Mutating a nanobody against a bacterial peptidase C-terminal domain protein

The starting design is a 115-residue nanobody that lays its three binding loops, the CDRs, across the beta strands of its target, a bacterial protein annotated as peptidase C-terminal archaeal/bacterial domain-containing.

Target sequence: MAISSPDGDVTMGMERVDTGKDLISPSSGYTDWVGTIPVTGAYQLIISTNNPDTYYFLMLEIPANIFFETGATSETISGYVEVFQDFHPDVITRVRYMAYAREDQTMEISLGSPNLDSLAIGVIGQSDGKEYINYEVKSNHFEMDLPSTQGYFIDIYSVGGVSTDFSLQVEIE

Starting nanobody: EVQLVESGGGLVQAGESLRLSCAASGSKTNFLEVGWYRQPPGKQREGVAAIVADTVTTYAESVKGRFAISKANAKNTVYLQMNSLRPEDTAVYYCKVQRLSREYWGQGTQVTVSS

In silico complex, binder last:
């Protein structure tokens, strides 16, 4: 989750609606946060500034889990990546998925899109934080024998400055 | 392993319609992309229509408004409805599917449009 503004003076907080307990303190001055929601429930976002005539852009992302049925080794998912370059031309937007996989399995990923050459794959180990491939490679496919049992973030970046539909196909064997 | 069988080709008069079918079989038939290509006599194979990103259809400019691609996932079948056929549409029509990084092609079905 991230917020931006012309002067960088808009910050965010998050609290649980039913208790009022802060997950992110509104007074902490945060402009970004990555974390896990600890308890299922309603949460509200608090946008704060000392600049009464400013505006902001908020990005909120919840990774989608990829689940395979028993006996299935692949899944195909429809997605859409949207570009918000009007406020932050240097921001590369993404859609994030997560798949759990075991050491010594082979992960294979491919993309389909009417704008395929504007998309790139990233893969990051959730537990080890290691980038197995990043968006600068500009690849629309990925294949690797996995070194660890962990969750893997699978990121679909728009590197060509276009918003587009895509299909993501993942096989883990 | 994916196997594709096209059907529905034939000889028709200009202005008539045909519906091509492509039946997919094999152990893994969830496809990233499906499409139709054609090879006119003496020319290179060219794209005709595709379904990408699950539901986004694309068409060659020369067939827009006349051709419609669709699929029936329960039957693992891709269709090409060809209306208002012209002699220029005469070609061998090929079904293509993509799974992961691999492409699979059918053997083709002949479409001949007489004036």
């Amino acid at each position: 989750m991230a917020i931006s503004s012309p002067d960088g003076d808009v910050t965010m907080g998050m609290e649980r609606v039913d208790t009022g307990k802060d997950l992110i303190s509104p007074s902490s001055g945060y402009t970004d946060w990555v974390g896990t929601i600890p308890v299922t429930g309603a949460y509200q976002l608090i946008i704060s500034t000392n600049n009464p005539d400013t505006y902001y852009f908020l990005m909120l992302e919840i990774p989608a889990n990829i689940f395979f049925e028993t006996g299935a080794t692949s899944e195909t998912i429809s997605g859409y990546v949207e570009v918000f370059q009007d406020f932050h031309p240097d921001v590369i937007t993404r859609v994030r998925y997560m798949a759990y996989a075991r050491e010594d399995q082979t992960m294979e990923i491919s993309l389909g899109s009417p704008n395929l050459d504007s998309l790139a794959i990233g893969v990051i180990g959730q537990s080890d934080g290691k980038e197995y491939i990043n968006y600068e490679v500009k690849s629309n496919h990925f294949e690797m024998d996995l070194p660890s049992t962990q969750g893997y973030f699978i990121d679909i970046y728009s590197v060509g400055g276009v918003s587009t539909d895509f299909s993501l196909q993942v096989e883990i064997e | 392993e994916v196997q594709l069988v096209e059907s529905g080709g034939g000889l028709v008069q200009a202005g008539e319609s045909l519906r091509l079918s492509c039946a997919a079989s094999g152990s893994k038939t969830n496809f990233l992309e499906v499409g139709w290509y054609r090879q006119p006599p003496g020319k290179q194979r060219e794209g005709v229509a595709a379904i990408v990103a699950d539901t986004v259809t694309t068409y060659a400019e020369s067939v827009k408004g006349r051709f419609a691609i669709s699929k029936a996932n329960a039957k693992n079948t891709v269709y090409l409805q060809m209306n208002s056929l012209r002699p220029e549409d005469t070609a061998v029509y090929y079904c293509k599917v993509q799974r992961l990084s691999r492409e699979y092609w059918g053997q083709g079905t002949q479409v001949t449009v007489s004036s």

Numbering is sequential along each chain and follows no antibody scheme. In the binder's CDR1, K28 forms salt bridges with target E171 and E173, N30 hydrogen-bonds to target S74, T76 and Q169, and L32 rests on target S110, L111, G112, S167 and Q169. CDR2 covers the area around target P114 and D165. In CDR3, R99 pairs with target E171, while L100 and S101 make backbone hydrogen bonds with target S110. All structures here are computed, so every effect on binding is a prediction rather than a measurement. Each trial mutates the incumbent, the best design so far.

1. Q98R makes the nanobody more likely to bind, by the model. The glutamine in CDR3 has no stable partner on the target, whereas the arginine hydrogen-bonds to the backbone of target L111. Its greater length plausibly brings a donor within reach of the strand. This variant becomes the incumbent.

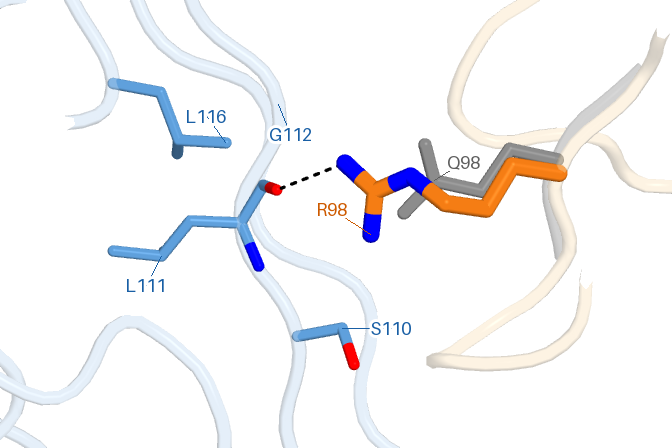
Q98R is shown with target S110, L111, G112 and L116, with the old side chain gray, the new one orange and target residues blue. These views use one predicted model apiece and draw its polar contacts as dashes; the discussion ignores those that don't recur across predictions.

2. With N30G+R102L, predicted binding becomes far less likely. In the incumbent, N30 in CDR1 hydrogen-bonds to target S74 and Q169, and R102 in CDR3 forms a salt bridge with target E108. The variant cannot be placed reliably on the target. Glycine has no amide side chain and leucine no charge, so either loss could be responsible. Both mutations are dropped.

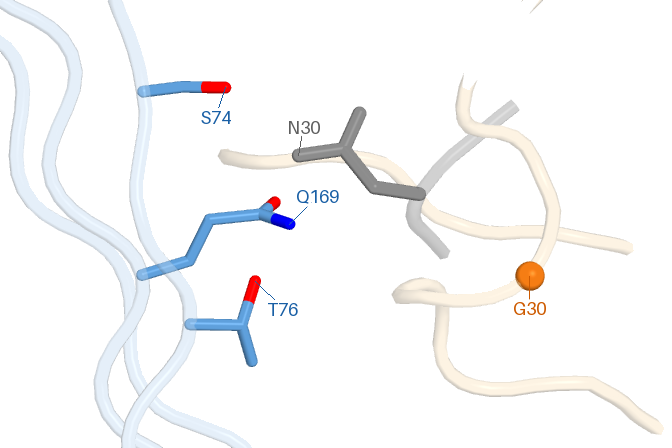
N30G is shown near target S74, T76 and Q169, with the variant laid onto the earlier design's pose.

3. V56I leaves the design about as likely to bind as before, by the model. This CDR2 side chain lies against target P114 and D165 whether it is valine or the slightly larger isoleucine. Nearby, binder D54 loses its hydrogen bonds to target S78 and S167 with no evident net cost. The incumbent keeps V56.

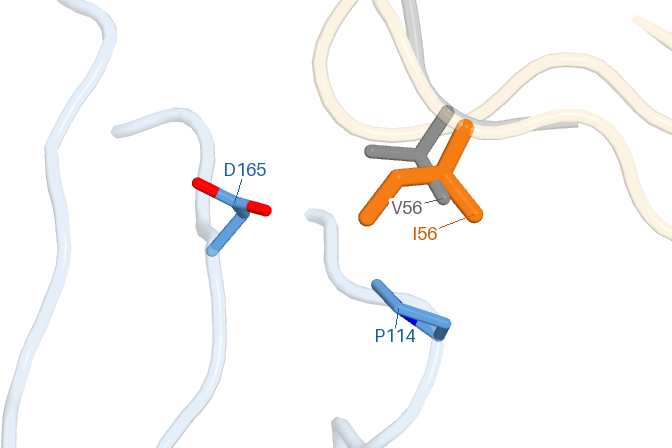
V56I is shown beside target P114 and D165.

4. The model rates E33S far less likely to bind. E33 in CDR1 only grazes target L111, G112, S113 and L116, yet the serine variant has no dependable placement. Such light contacts do not explain so large an effect. The glutamate may help organize the binder's own loops, though that is conjecture. E33 stays.

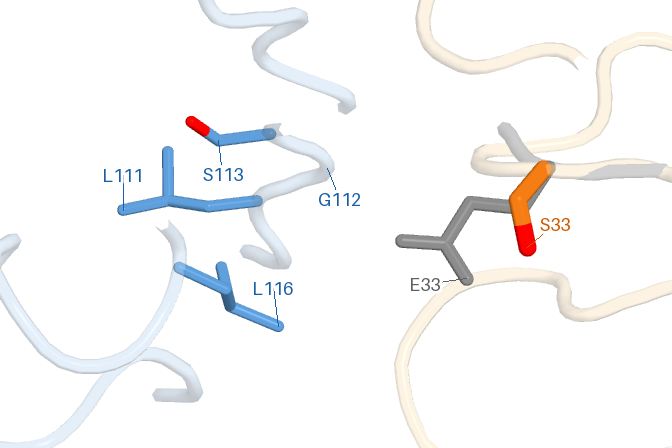
E33S is shown with target L111, G112, S113 and L116, with the variant superimposed on the earlier pose.

5. L32Y+S101D gives a design that is far less likely to bind, by the model. Binder L32 normally sits across the strands carrying target S110 and S167. In CDR3, S101 hydrogen-bonds to target E108 and S110 and leans on target H141. No trustworthy complex emerges for the variant. A tyrosine may be too bulky, or an aspartate may repel target E108, and this trial alone cannot separate the two. The incumbent stands.

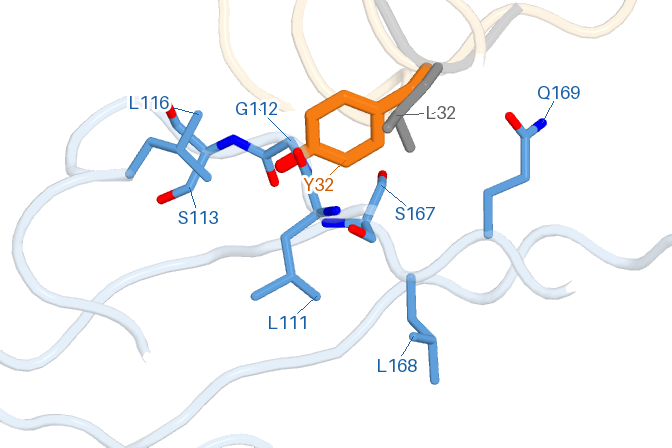
L32Y is overlaid on the earlier pose among target L111, G112, S113, L116, S167, L168 and Q169.

6. V56I+S101D raises the modeled likelihood of binding, and both mutations enter the incumbent. Binder I56 touches target P114 and D165 as valine does. Binder D101 retains the backbone hydrogen bond to target S110 and the contact with target H141, but gives up the hydrogen bond to target E108. Since V56I alone is neutral, the aspartate probably makes the difference, at least alongside I56. The contacts do not show why, although a carboxylate can interact favorably with a histidine. This result also points to L32Y as the likelier problem in trial 5.

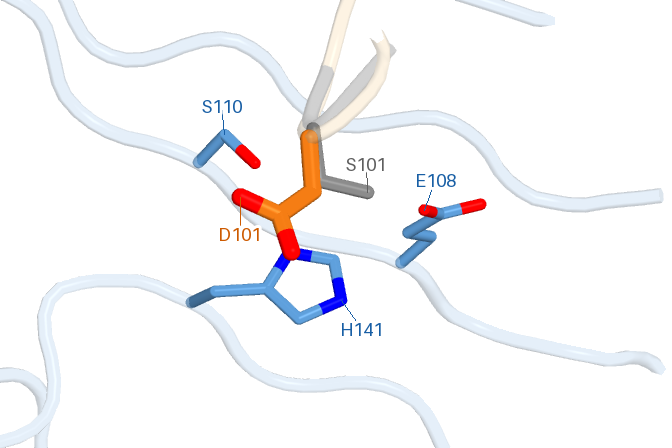
S101D is shown with target E108, S110 and H141.

7. After L32W+L100K, the nanobody is far less likely to bind, by the model. Both binder leucines lie against target Q169. L100, in CDR3, also covers target E108 and E171 and makes backbone hydrogen bonds with target S110 and Q169. Lysine might seem suited to those glutamates, but the variant finds no convincing position. Tryptophan may crowd the strands, lysine may pack poorly, or both. Neither is kept.

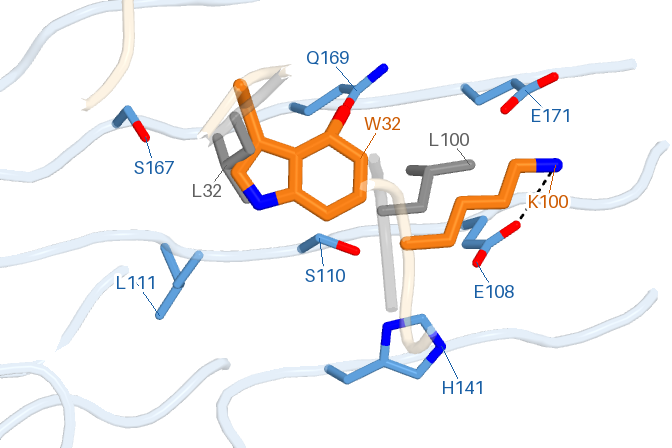
L32W+L100K is shown with target E108, S110, L111, H141, S167, Q169 and E171.

8. R99N+D101S sharply lowers the predicted chance of binding. In the incumbent's CDR3, R99 forms a salt bridge with target E171, and D101 meets target S110 and H141. The variant's placement is too uncertain to read new contacts. Serine at binder position 101 is compatible with a defined complex in earlier designs, so suspicion falls on the short, neutral asparagine, although it is not tested alone. The incumbent is unchanged.

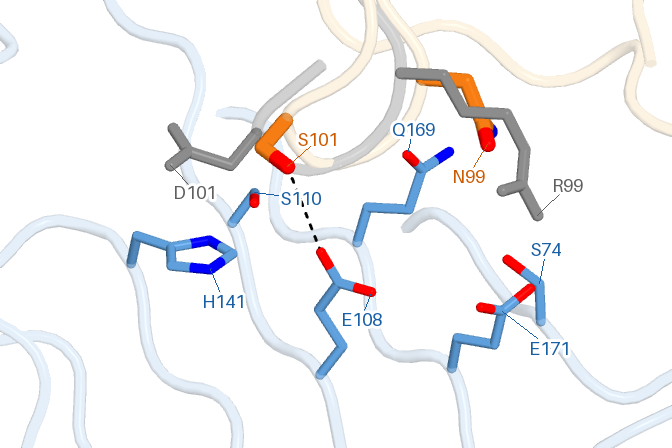
R99N+D101S is shown with target S74, E108, S110, H141, Q169 and E171.

9. By the model, D101H is less likely to bind. The histidine preserves the backbone hydrogen bond to target S110 and still rests on target H141. Over in CDR2, however, V52 loses contact with target S113, and A53 with target D165. Replacing a small acid with a larger, mostly neutral ring may shift how the whole nanobody sits. D101 remains.

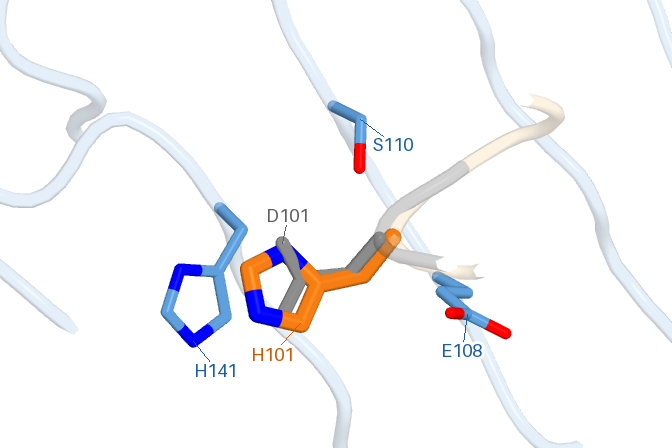
D101H is shown next to target E108, S110 and H141.

10. A53G comes out more likely to bind, by the model, and joins the incumbent. The alanine in CDR2 presses against target D165 and F166, while the glycine only brushes target S167. Its neighbors rearrange: binder V52 trades target S113 and P114 for G112, binder I56 gains target F166, and binder T58 reaches target P114. Binder L32 also lets go of target G112. Glycine's small size and backbone freedom probably let the loop settle into a better overall fit, even as the mutated residue itself touches less.

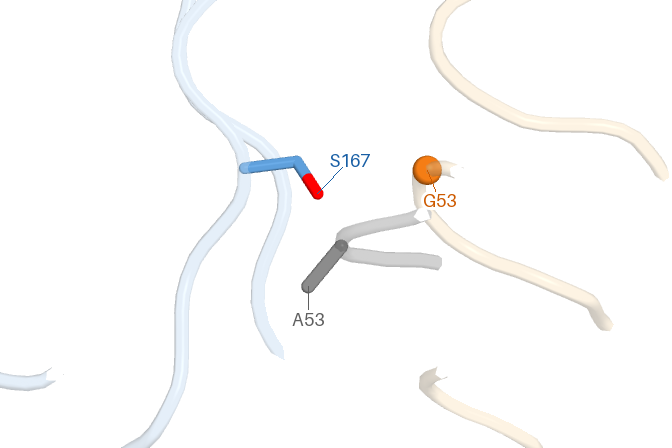
A53G is shown near target S167, with the old binder laid onto the new pose.

11. For R99K+L100Y, the model finds binding far less likely. These CDR3 mutations replace both the arginine paired with target E171 and the leucine lying over target E108, Q169 and E171. No reliable arrangement is predicted. Lysine keeps the charge but has less reach, and tyrosine adds a bulky ring with a polar tip, so either could disturb the loop. The pair is discarded.

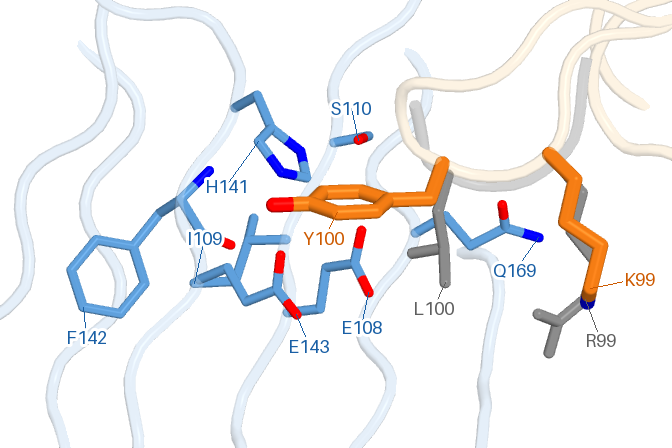
R99K+L100Y is overlaid on the earlier pose with target E108, I109, S110, H141, F142, E143 and Q169.

12. T55Q+L100F makes binding less likely, by the model. T55 in CDR2 only skims target S78, and Q55 has no lasting contact. Binder F100 spreads further than leucine, adding packing against target I109, S110 and V170. However, binder positions 100 and 101 both lose their backbone hydrogen bonds to target S110, and binder K28 loses its salt bridge to target E171. The ring may pry CDR3 out of alignment, though a contribution from T55Q cannot be excluded. The incumbent holds.

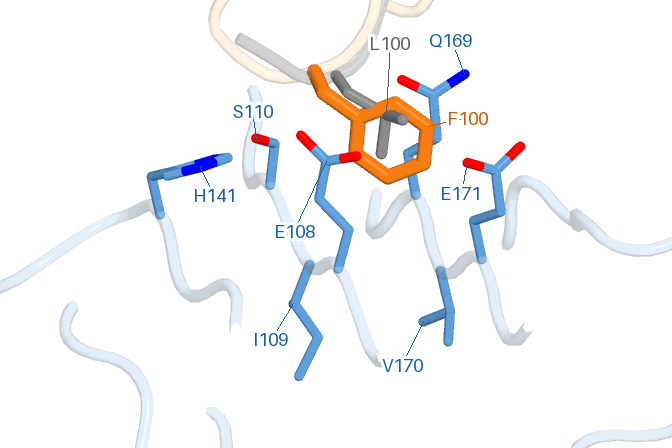
L100F is shown with target E108, I109, S110, H141, Q169, V170 and E171.

13. L32G leaves the nanobody far less likely to bind, by the model. Glycine removes the CDR1 side chain that covers target S110, L111, S167 and Q169, and the complex is no longer well defined. Together with the tyrosine and tryptophan variants, which each carry a second mutation, this suggests a site that needs filling but has limited room. L32 is retained.

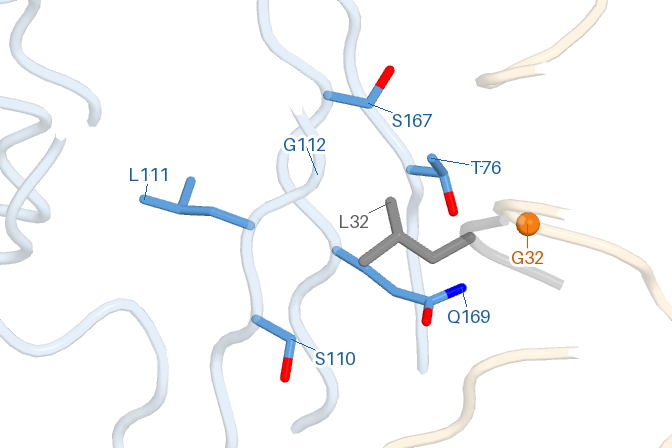
L32G is superimposed on the earlier pose with target T76, S110, L111, G112, S167 and Q169.

14. With R99K alone, modeled binding is far less likely. The arginine's salt bridge to target E171 gives way to faint lysine contacts with target Q169 and E171. CDR1 changes too: T29 gains contact with target S74, but N30 loses its hydrogen bond there, and K28 loses its salt bridges to target E171 and E173. Positive charge alone appears insufficient. Arginine's reach and broad guanidinium group may steady both loops, which would also fit trials 8 and 11. R99 stays.

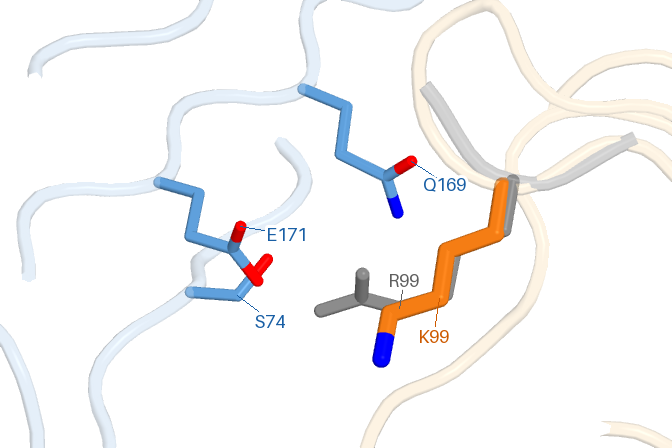
R99K is shown with target S74, Q169 and E171.

15. The L100Y+D101Q variant is far less likely to bind, by the model. In the incumbent, these adjacent CDR3 residues make backbone hydrogen bonds with target S110, with L100 against target Q169 and D101 against target H141. The variant cannot be positioned with confidence. Poor tolerance of a ring at binder position 100 would fit trials 11 and 12, while a cost for losing the aspartate would fit trial 9. Neither mutation is carried forward.

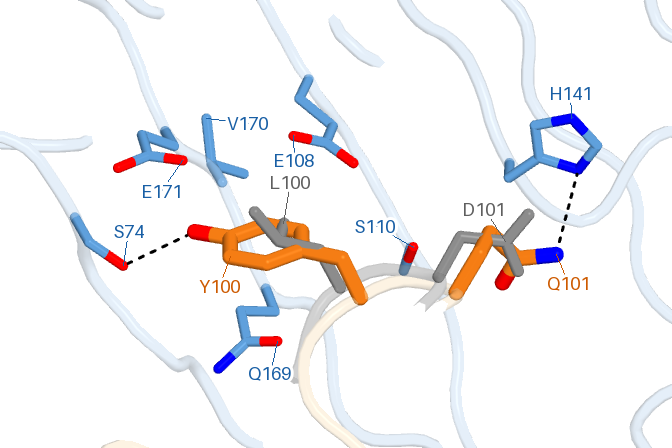
L100Y+D101Q is shown with target S74, E108, S110, H141, Q169, V170 and E171.

The best design overall is the incumbent from trial 10, carrying A53G+V56I+Q98R+S101D. By the model, it is far more likely to bind than the starting design, and its interface is predicted with moderate confidence.

Final nanobody: EVQLVESGGGLVQAGESLRLSCAASGSKTNFLEVGWYRQPPGKQREGVAAIVGDTITTYAESVKGRFAISKANAKNTVYLQMNSLRPEDTAVYYCKVRRLDREYWGQGTQVTVSS

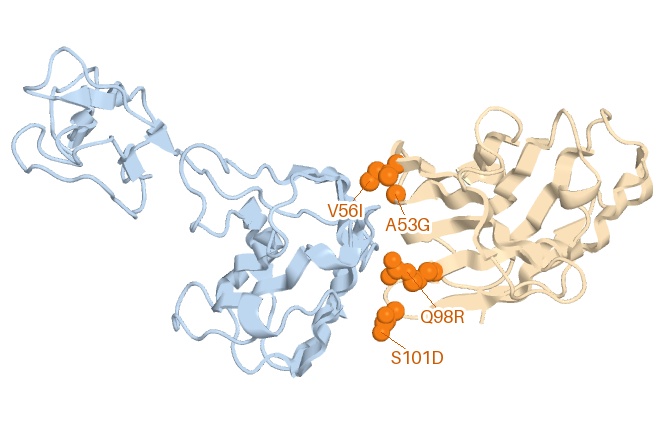
The whole final complex is shown with the target pale blue, the binder pale orange and the side chains that differ from the start as orange spheres.

For this target, the predictions favor a binder that meets the acidic target residues E171 and E173 with K28 and, specifically, an arginine at position 99. They favor medium-sized aliphatic side chains, binder L32 and L100, against the strands, with CDR3 backbone hydrogen bonds to target S110 and Q169 intact. They also prefer binder R98 reaching the backbone of target L111, binder D101 beside target H141, and a glycine at binder position 53, which appears to let I56 and T58 settle around target P114. Binder E33 is worth keeping despite its light contact, as are N30 and R102, which are tested only together. The changes to avoid are stripping the side chain from binder position 32, shortening R99 and, on the evidence of paired mutations, putting aromatic rings at positions 32 or 100.